The target is human ferredoxin-fold anticodon-binding domain-containing protein 1 (FDXACB1).

Target sequence: LYPPCYVHDVSFWIDQKKGFDELEFHTVARAVSQDTIISIQFLSRFQHPKTQQVSLCYRLTYQTCDKALTQQQVASMQSQFRKEIQQHLYVIPR

Starting antibody Fv: VH: QVQLVQSGAEVKKPGATVKISCKVSGYTFTDYYMHWVQQAPGKGLEWMGRVDPEDGETKYDPKFQGRVTITADTSTDTAYMELSSLRSEDTAVYYCARDYYGDISYWRYFDYWGQGTLVTVSS VL: DIVMTQSPDSLAVSLGERATINCKSSQSVLYSFDNKNYLAWYQQKPGQPPKLLIYWASTRESGVPDRFSGSGSGTDFTLTISSLQAEDVAVYYCQQYYSTPTFGQGTKLEQL

Computed backbone of the complex, before any changes:
């Protein structure tokens, strides 16, 4: 038997001059979730045809080794993560 | 034409401070990061830090953290690198370098370089 | 920090012959979000700043002769000069920009 996992996607517009620091993205994810996010998978890149703005989409998998997570706890972590990346990474969550 | 023109060579004593300028032309200064790279005699290249001229945001290599200050003056299109508490091992050529703009990457390669400024630290 | 190791440290090649310089990173420099290798090559002649030759591991910078080519992926990269010219005598550096930039120690290319 293994603990349940929860999957949430996050997408965001990037600042193309400042760039996107994926290594810091991982660091923020670990810090906000206290290592509950066990997988971060790049899904897609989208470039808006008129504005040329770029967004990225990642899939986050939440799981613990020893305690059951609730969907509400995960939703709270996901919400905080969205705030933290906006504050630290020159991104605008979608 | 893109040009990065650095200030001239300097001779300093240990413990002193040096400030090197890098004046740009041929592009919009605030559109690109400006980096500084150290090359000690007979040695390779070491990244020191960078500044975003648009908002003054900086990032430094820990090796130089606390001794280096990188700034940009948009009224003169000039970047500066100041290195304090100079040691004999700081004897090197210092380059300013522009990174490429136009991709999503956070770190980039350097497409234009200044001519270099020799700083000699001797007692 | 990602350590970049070049080989050989120096190399002597006859005019018109092939020169090969290797660069190895201590970890992969490939990002999945754009599927690119964050590796550049520079040429530096005495008294001059480095000059960009190759970026994204294999893309030649504008104005660089087509005898220069880059290849490799992940951790292992190669700069090849297909037919050495006298003006190619220089020190060559690889650089990763996957994270905080680091450079290889350099390879001195000499004419045999």
């Amino acid at each position: 038997l293994y603990p349940p996992c929860y999957v949430h996607d996050v997408s965001f517009w990037i600042d193309q001059k400042k760039g996107f620091d994926e290594l810091e993205f991982h660091t923020v994810a670990r810090a906000v979730s206290q290592d509950t996010i066990i997988s971060i998978q790049f899904l897609s890149r989208f470039q808006h045809p008129k504005t040329q703005q770029v967004s990225l989409c990642y899939r986050l998998t939440y799981q613990t080794c020893d305690k059951a997570l609730t969907q509400q706890q995960v939703a709270s972590m996901q919400s905080q993560f969205r705030k933290e990346i906006q504050q630290h990474l020159y991104v605008i969550p979608r | 034409q893109v040009q990065l023109v650095q200030s001239g060579a300097e001779v300093k004593k240990p413990g002193a401070t040096v400030k090197i300028s890098c004046k740009v032309s041929g592009y919009t200064f605030t559109d690109y990061y400006m980096h500084w790279v150290q090359q000690a005699p007979g040695k390779g290249l070491e990244w020191m830090g960078r500044v975003d001229p648009e908002d003054g945001e900086t990032k430094y290599d820990p090796k130089f953290q606390g001794r280096v200050t990188i700034t940009a003056d948009t009224s003169t299109d000039t970047a500066y690198m100041e290195l304090s508490s100079l040691r004999s091992e700081d004897t090197a050529v210092y380059y300013c370098a522009r990174d490429y703009y136009g991709d999503i990457s956070y770190w980039r390669y350097f497409d234009y370089w200044g001519q270099g400024t020799l700083v000699t630290v001797s007692s | 920090d990602i350590v970049m190791t070049q080989s050989p440290d120096s190399l002597a090649v006859s005019l018109g012959e092939r020169a090969t310089i290797n660069c190895k990173s201590s970890q992969s420099v490939l990002y999945s979000f754009d599927n690119k290798n964050y590796l550049a090559w520079y040429q530096q002649k005495p008294g001059q700043p480095p000059k960009l030759l190759i970026y994204w591991a294999s893309t030649r910078e504008s104005g660089v002769p087509d005898r220069f080519s880059g290849s490799g992926s992940g951790t292992d990269f190669t700069l090849t000069i297909s037919s050495l010219q006298a003006e190619d005598v220089a020190v060559y550096y690889c650089q990763q920009y996957y994270s905080t930039p680091t450079f290889g120690q350099g390879t001195k290319l000499e004419q045999l």

All structures and binding effects here are computed predictions that await testing at the bench.

The first step puts proline in place of H:Gly102, proline in place of L:Phe33 and glutamate in place of L:Asp34. (H: and L: mark the binder's heavy and light chains, target residues have no prefix, and each chain is numbered sequentially.) Of the old residues, only L:Phe33 holds steady contacts, with Glu22 and Phe42. Together the swaps are expected to raise affinity, and this design becomes the baseline. L:Pro33 nestles against Phe20, Phe42 and Leu56, while L:Glu34 forms a salt bridge with Arg45. H:Pro102 makes no lasting contact, but nearby H:Tyr106 gains a backbone hydrogen bond with Phe20. Better hydrophobic fit and stiffer loops may both contribute.

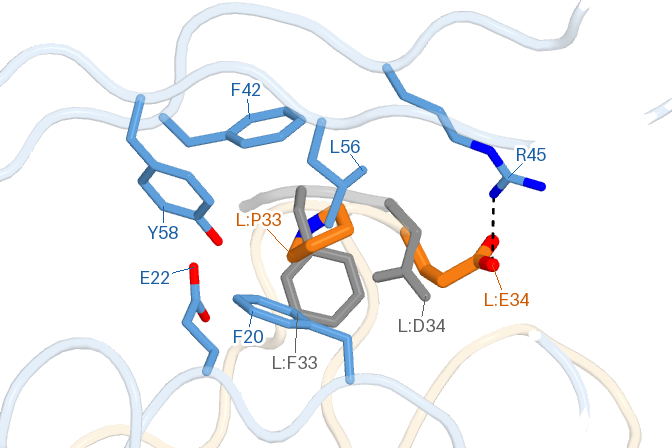
Proline in place of L:Phe33 and glutamate in place of L:Asp34 near Phe20, Phe42 and Arg45, with old side chains gray, new ones orange and target residues blue. Dashes in these pictures mark polar contacts in a single prediction; the text goes by what most predictions agree on, which may be fewer bonds.

The next step puts asparagine in place of L:Pro33, which lies against Phe20, Phe42 and Leu56, and restores H:Gly102 and L:Asp34. The set is predicted to underperform the baseline badly. L:Asn33 hydrogen-bonds to Glu22 and Tyr58 but keeps only Phe42 of the hydrophobic patch, and L:Asp34 misses Arg45. The new polar contacts apparently cannot make up for what is lost.

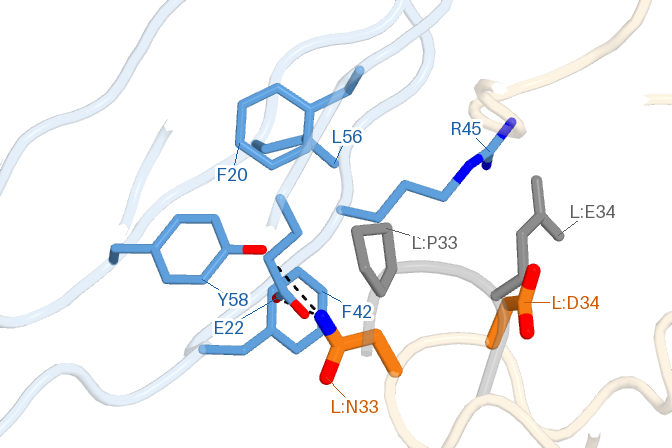
Asparagine in place of L:Pro33 and aspartate in place of L:Glu34, with Glu22, Phe42, Arg45 and Tyr58.

Tyrosine goes in place of H:Thr30, histidine in place of H:Tyr106 and aspartate in place of L:Tyr98. The H:Thr30 backbone bonds to Lys17, H:Tyr106 covers Gly19 to Asp21 and Tyr90, and L:Tyr98 contacts Glu22 and Leu23. Modelled with the target, this variant seems a far weaker binder. It has no reliable placement, so its contacts cannot be read. Removing both interface tyrosines and putting an acid near Glu22 are plausible causes.

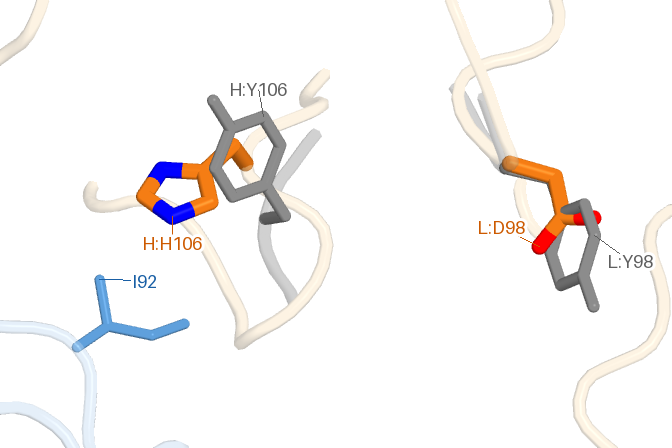
Histidine in place of H:Tyr106 and aspartate in place of L:Tyr98, with Ile92 drawn and the old binder overlaid on the new pose.

Valine is tried in place of L:Pro33 on the hydrophobic patch, again with H:Gly102 and L:Asp34 restored. By prediction, this mutant should bind far less avidly than the baseline. L:Val33 reaches only Phe42, L:Asp34 makes no salt bridge, and neighboring L:Tyr31 and L:Ser32 lose contacts too. Proline may therefore supply loop shape as well as a nonpolar surface, though the accompanying reversions blur the comparison.

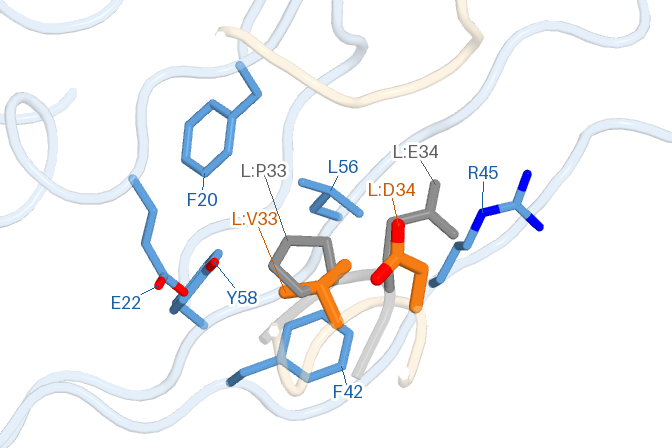
Valine in place of L:Pro33 and aspartate in place of L:Glu34, with Phe20, Phe42, Arg45 and Leu56.

Next come tyrosine in place of H:Asp52, which pairs with Lys17 and Lys18, and arginine in place of L:Tyr98, which rests on Glu22 and Leu23. These swaps are expected to lower affinity. L:Arg98 forms a salt bridge with Glu22 but leaves Leu23. H:Tyr52 merely leans on Lys18, and both H:Thr30 and H:Glu54 let go of Lys17. Disrupting the charge network around the lysines probably costs more than the new pair returns.

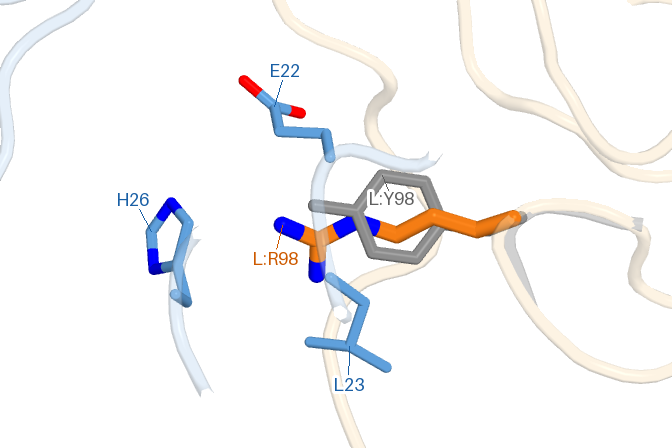
Arginine in place of L:Tyr98, with Glu22, Leu23 and His26.

The following step puts aspartate in place of H:Thr30, tyrosine in place of L:Trp56 and alanine in place of L:Ser99. Beforehand, H:Thr30 bonds to Lys17 through its backbone, L:Trp56 has no stable contact, and L:Ser99 grazes Leu23. The set is predicted to outperform the baseline and takes its place. L:Ala99 settles against Leu23, H:Asp30 keeps the backbone bond, and L:Tyr56 stays uninvolved. A methyl group beside leucine and extra negative charge near Lys17 could each help.

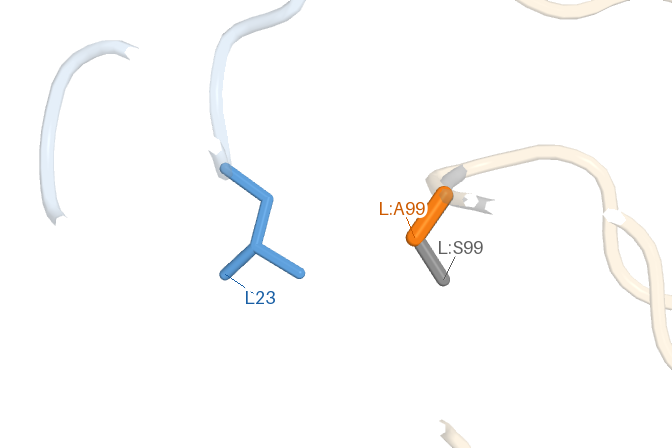
Alanine in place of L:Ser99, beside Leu23.

Aspartate goes in place of L:Glu34, the partner of Arg45, and glycine in place of L:Ala99, which sits on Leu23. In the modelled complex this variant seems no different as a binder, so the baseline stands. The salt bridge disappears, L:Gly99 only brushes Leu23, and L:Pro33 slips off Phe20. These contacts appear individually less important than they look.

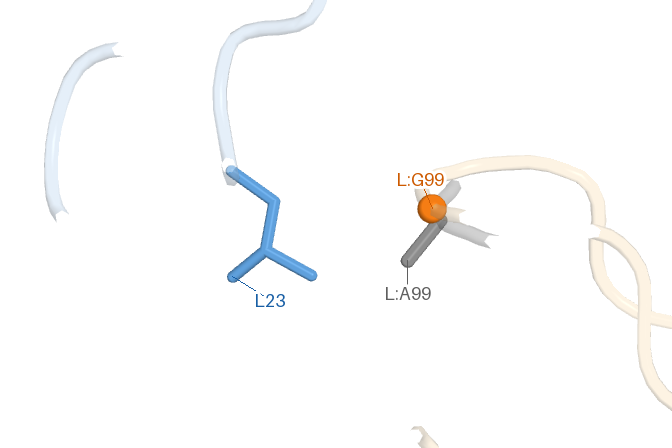
Glycine in place of L:Ala99, beside Leu23.

Aspartate is again tried in place of L:Glu34 opposite Arg45, now with tryptophan in place of L:Tyr56 and histidine in place of L:Thr100, neither of which holds the target. The mutant is predicted to bind about as avidly as the baseline and is not kept. L:Trp56 and L:His100 add no steady contacts. L:Asp34 hardly reaches Arg45, but H:Asp103 picks up a salt bridge to it, which may compensate.

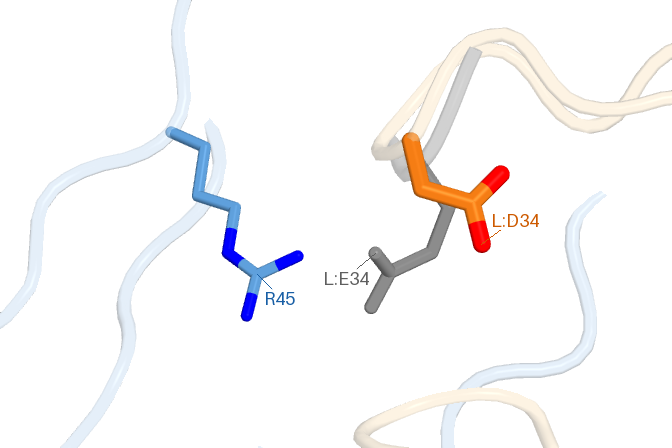
Aspartate in place of L:Glu34, with Arg45.

A single swap puts tryptophan in place of L:Ser32, which touches Phe42 and hydrogen-bonds to Glu22 through both backbone and side chain. It is expected to leave affinity roughly intact, and serine stays. L:Trp32 keeps the backbone bond and lies against Glu22 and Phe42. There seems to be room for a large ring, with added packing perhaps offsetting the lost side-chain bond.

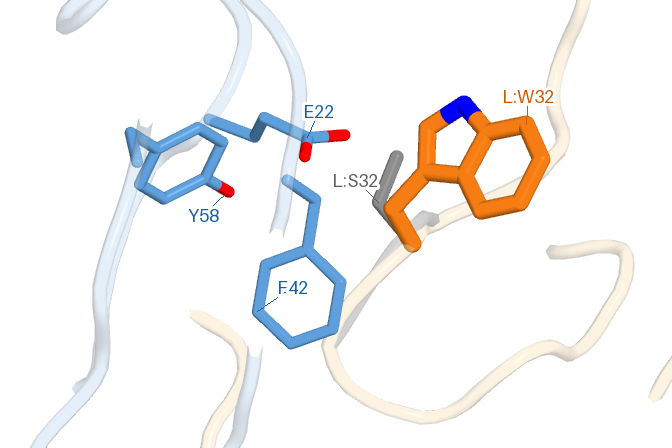
Tryptophan in place of L:Ser32, with Glu22, Phe42 and Tyr58.

Threonine returns in place of H:Asp30, whose backbone bonds to Lys17, alongside histidine in place of the uninvolved L:Thr100. The pair is predicted to underperform the baseline. H:Thr30 only skims Lys17 and L:His100 finds no partner, while H:Tyr106 loses its backbone bond with Phe20 and L:Glu34 its salt bridge. Since the histidine appears in an earlier neutral set, the missing charge near Lys17 is the likelier cause.

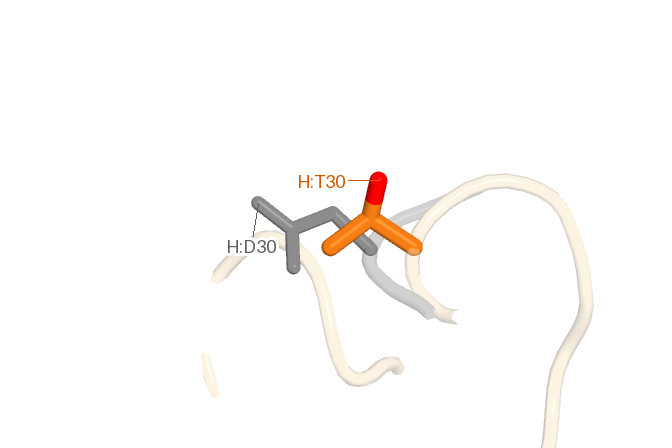
Threonine in place of H:Asp30, with no target residue close enough to draw.

Phenylalanine goes in place of H:Tyr101, which lies along Gln16 and Lys17 and hydrogen-bonds to their backbone. Modelled with the target, the variant seems about as strong a binder, and tyrosine stays. Lacking the hydroxyl, H:Phe101 just grazes Gln16. H:Tyr33 and H:Arg108 gain hydrogen bonds to the Lys18 backbone, which may make up the difference.

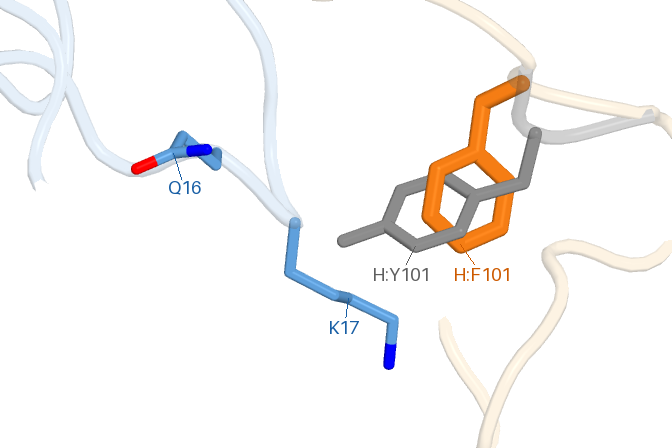
Phenylalanine in place of H:Tyr101, with Gln16 and Lys17.

Histidine goes in place of both L:Ser32, which contacts Glu22 and Phe42, and L:Thr100, which has no steady partner. By prediction, this mutant should bind slightly more avidly, and it becomes the baseline. L:His32 keeps serine's hydrogen bonds and Phe42 contact while adding packing against Glu22, and L:His100 remains uninvolved. A ring that also preserves the side-chain bond, as tryptophan does not here, may explain the small gain, though this swap is not tested alone.

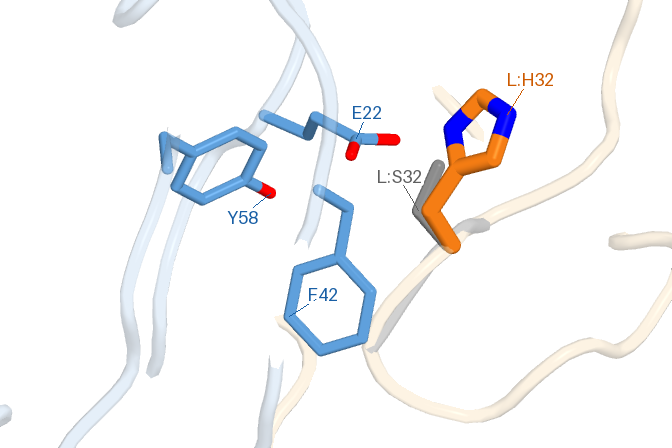
Histidine in place of L:Ser32, with Glu22, Phe42 and Tyr58.

Another step puts tryptophan in place of H:Asp30 beside Lys17, arginine in place of L:Pro33 on the hydrophobic patch, and valine in place of L:Ala99, now only brushing Leu23. These swaps are expected to lower affinity sharply. H:Trp30 and L:Val99 keep their predecessors' contacts. L:Arg33 touches Phe42 and bonds with Glu22 and Tyr58 but abandons Phe20 and Leu56, and H:Tyr106 loses its backbone bond. The resemblance to the asparagine variant points to the lost proline, although removing the charge of H:Asp30 may also hurt.

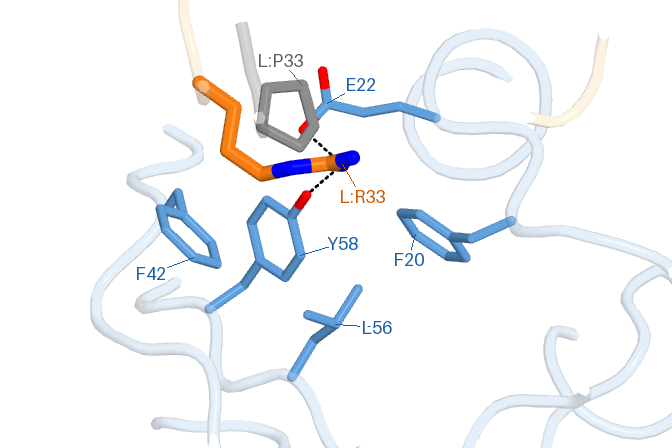
Arginine in place of L:Pro33 near Glu22, Phe42 and Tyr58, with the old binder overlaid on the new pose.

Glutamine goes in place of H:Glu57, tyrosine in place of H:Ile104 and tryptophan in place of H:Ser105. H:Glu57 bonds with Lys18 and Tyr90, H:Ile104 fits against Ile14, Arg45 and Leu56, and H:Ser105 skims Lys18 to Phe20. The set is predicted to fall far short of the baseline. H:Gln57 keeps Tyr90 but loses the Lys18 salt bridge. The new aromatics find no new partners, while H:Tyr106 and H:Trp107 lose hydrogen bonds to Phe20 and Asp21, respectively. Crowding of the loop and the lost charge are both plausible causes.

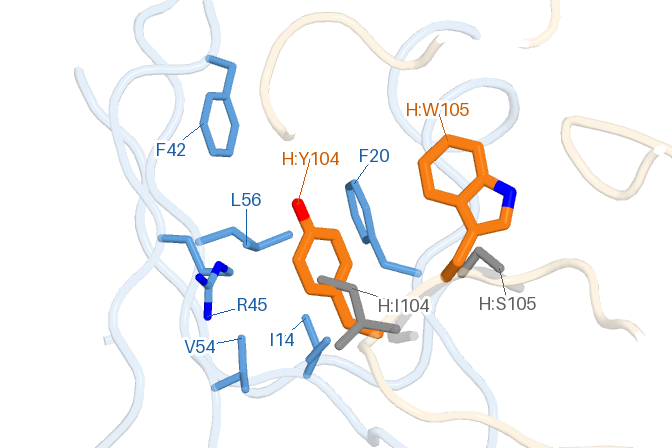
Tyrosine in place of H:Ile104 and tryptophan in place of H:Ser105, with Ile14, Phe20, Arg45 and Leu56.

The best design carries H:Asp30, H:Pro102, L:His32, L:Pro33, L:Glu34, L:Tyr56, L:Ala99 and L:His100, and is predicted to bind far better than the start.

Final sequence: VH: QVQLVQSGAEVKKPGATVKISCKVSGYTFDDYYMHWVQQAPGKGLEWMGRVDPEDGETKYDPKFQGRVTITADTSTDTAYMELSSLRSEDTAVYYCARDYYPDISYWRYFDYWGQGTLVTVSS VL: DIVMTQSPDSLAVSLGERATINCKSSQSVLYHPENKNYLAWYQQKPGQPPKLLIYYASTRESGVPDRFSGSGSGTDFTLTISSLQAEDVAVYYCQQYYAHPTFGQGTKLEQL

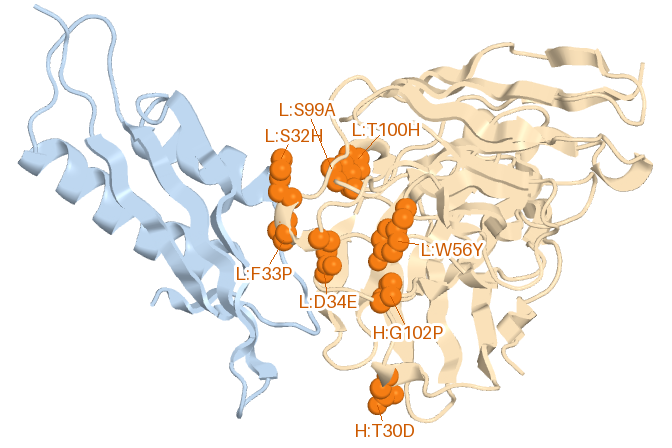
The final complex, with the target pale blue, the binder pale orange and side chains that differ from the start as orange spheres.

The predictions favor an acidic surface around Lys17 and Lys18, with salt bridges from H:Asp52, H:Glu54, H:Asp55 and H:Glu57, and H:Asp30 close by. They favor compact nonpolar residues on the hydrophobic patch: H:Ile104 against Ile14 and Leu56, and L:Pro33 against Phe20, Phe42 and Leu56. H:Ile104 and H:Tyr106 also pair with the Phe20 backbone, in a loop that H:Pro102 may steady. Around Asp21, Glu22 and Leu23, the preferred side chains are rings that can hydrogen-bond, namely H:Trp107, L:Tyr31, L:His32 and L:Tyr98.

The modest swaps tried at H:101, L:34, L:56 and L:100 appear tolerated, as does glycine at L:99. The predictions disfavor replacing L:Pro33, stripping acids from around the lysines, enlarging H:104 and H:105, or giving up H:Tyr106 and L:Tyr98, even when a new salt bridge results. These cautions come from combined swaps, so each position's share remains an inference.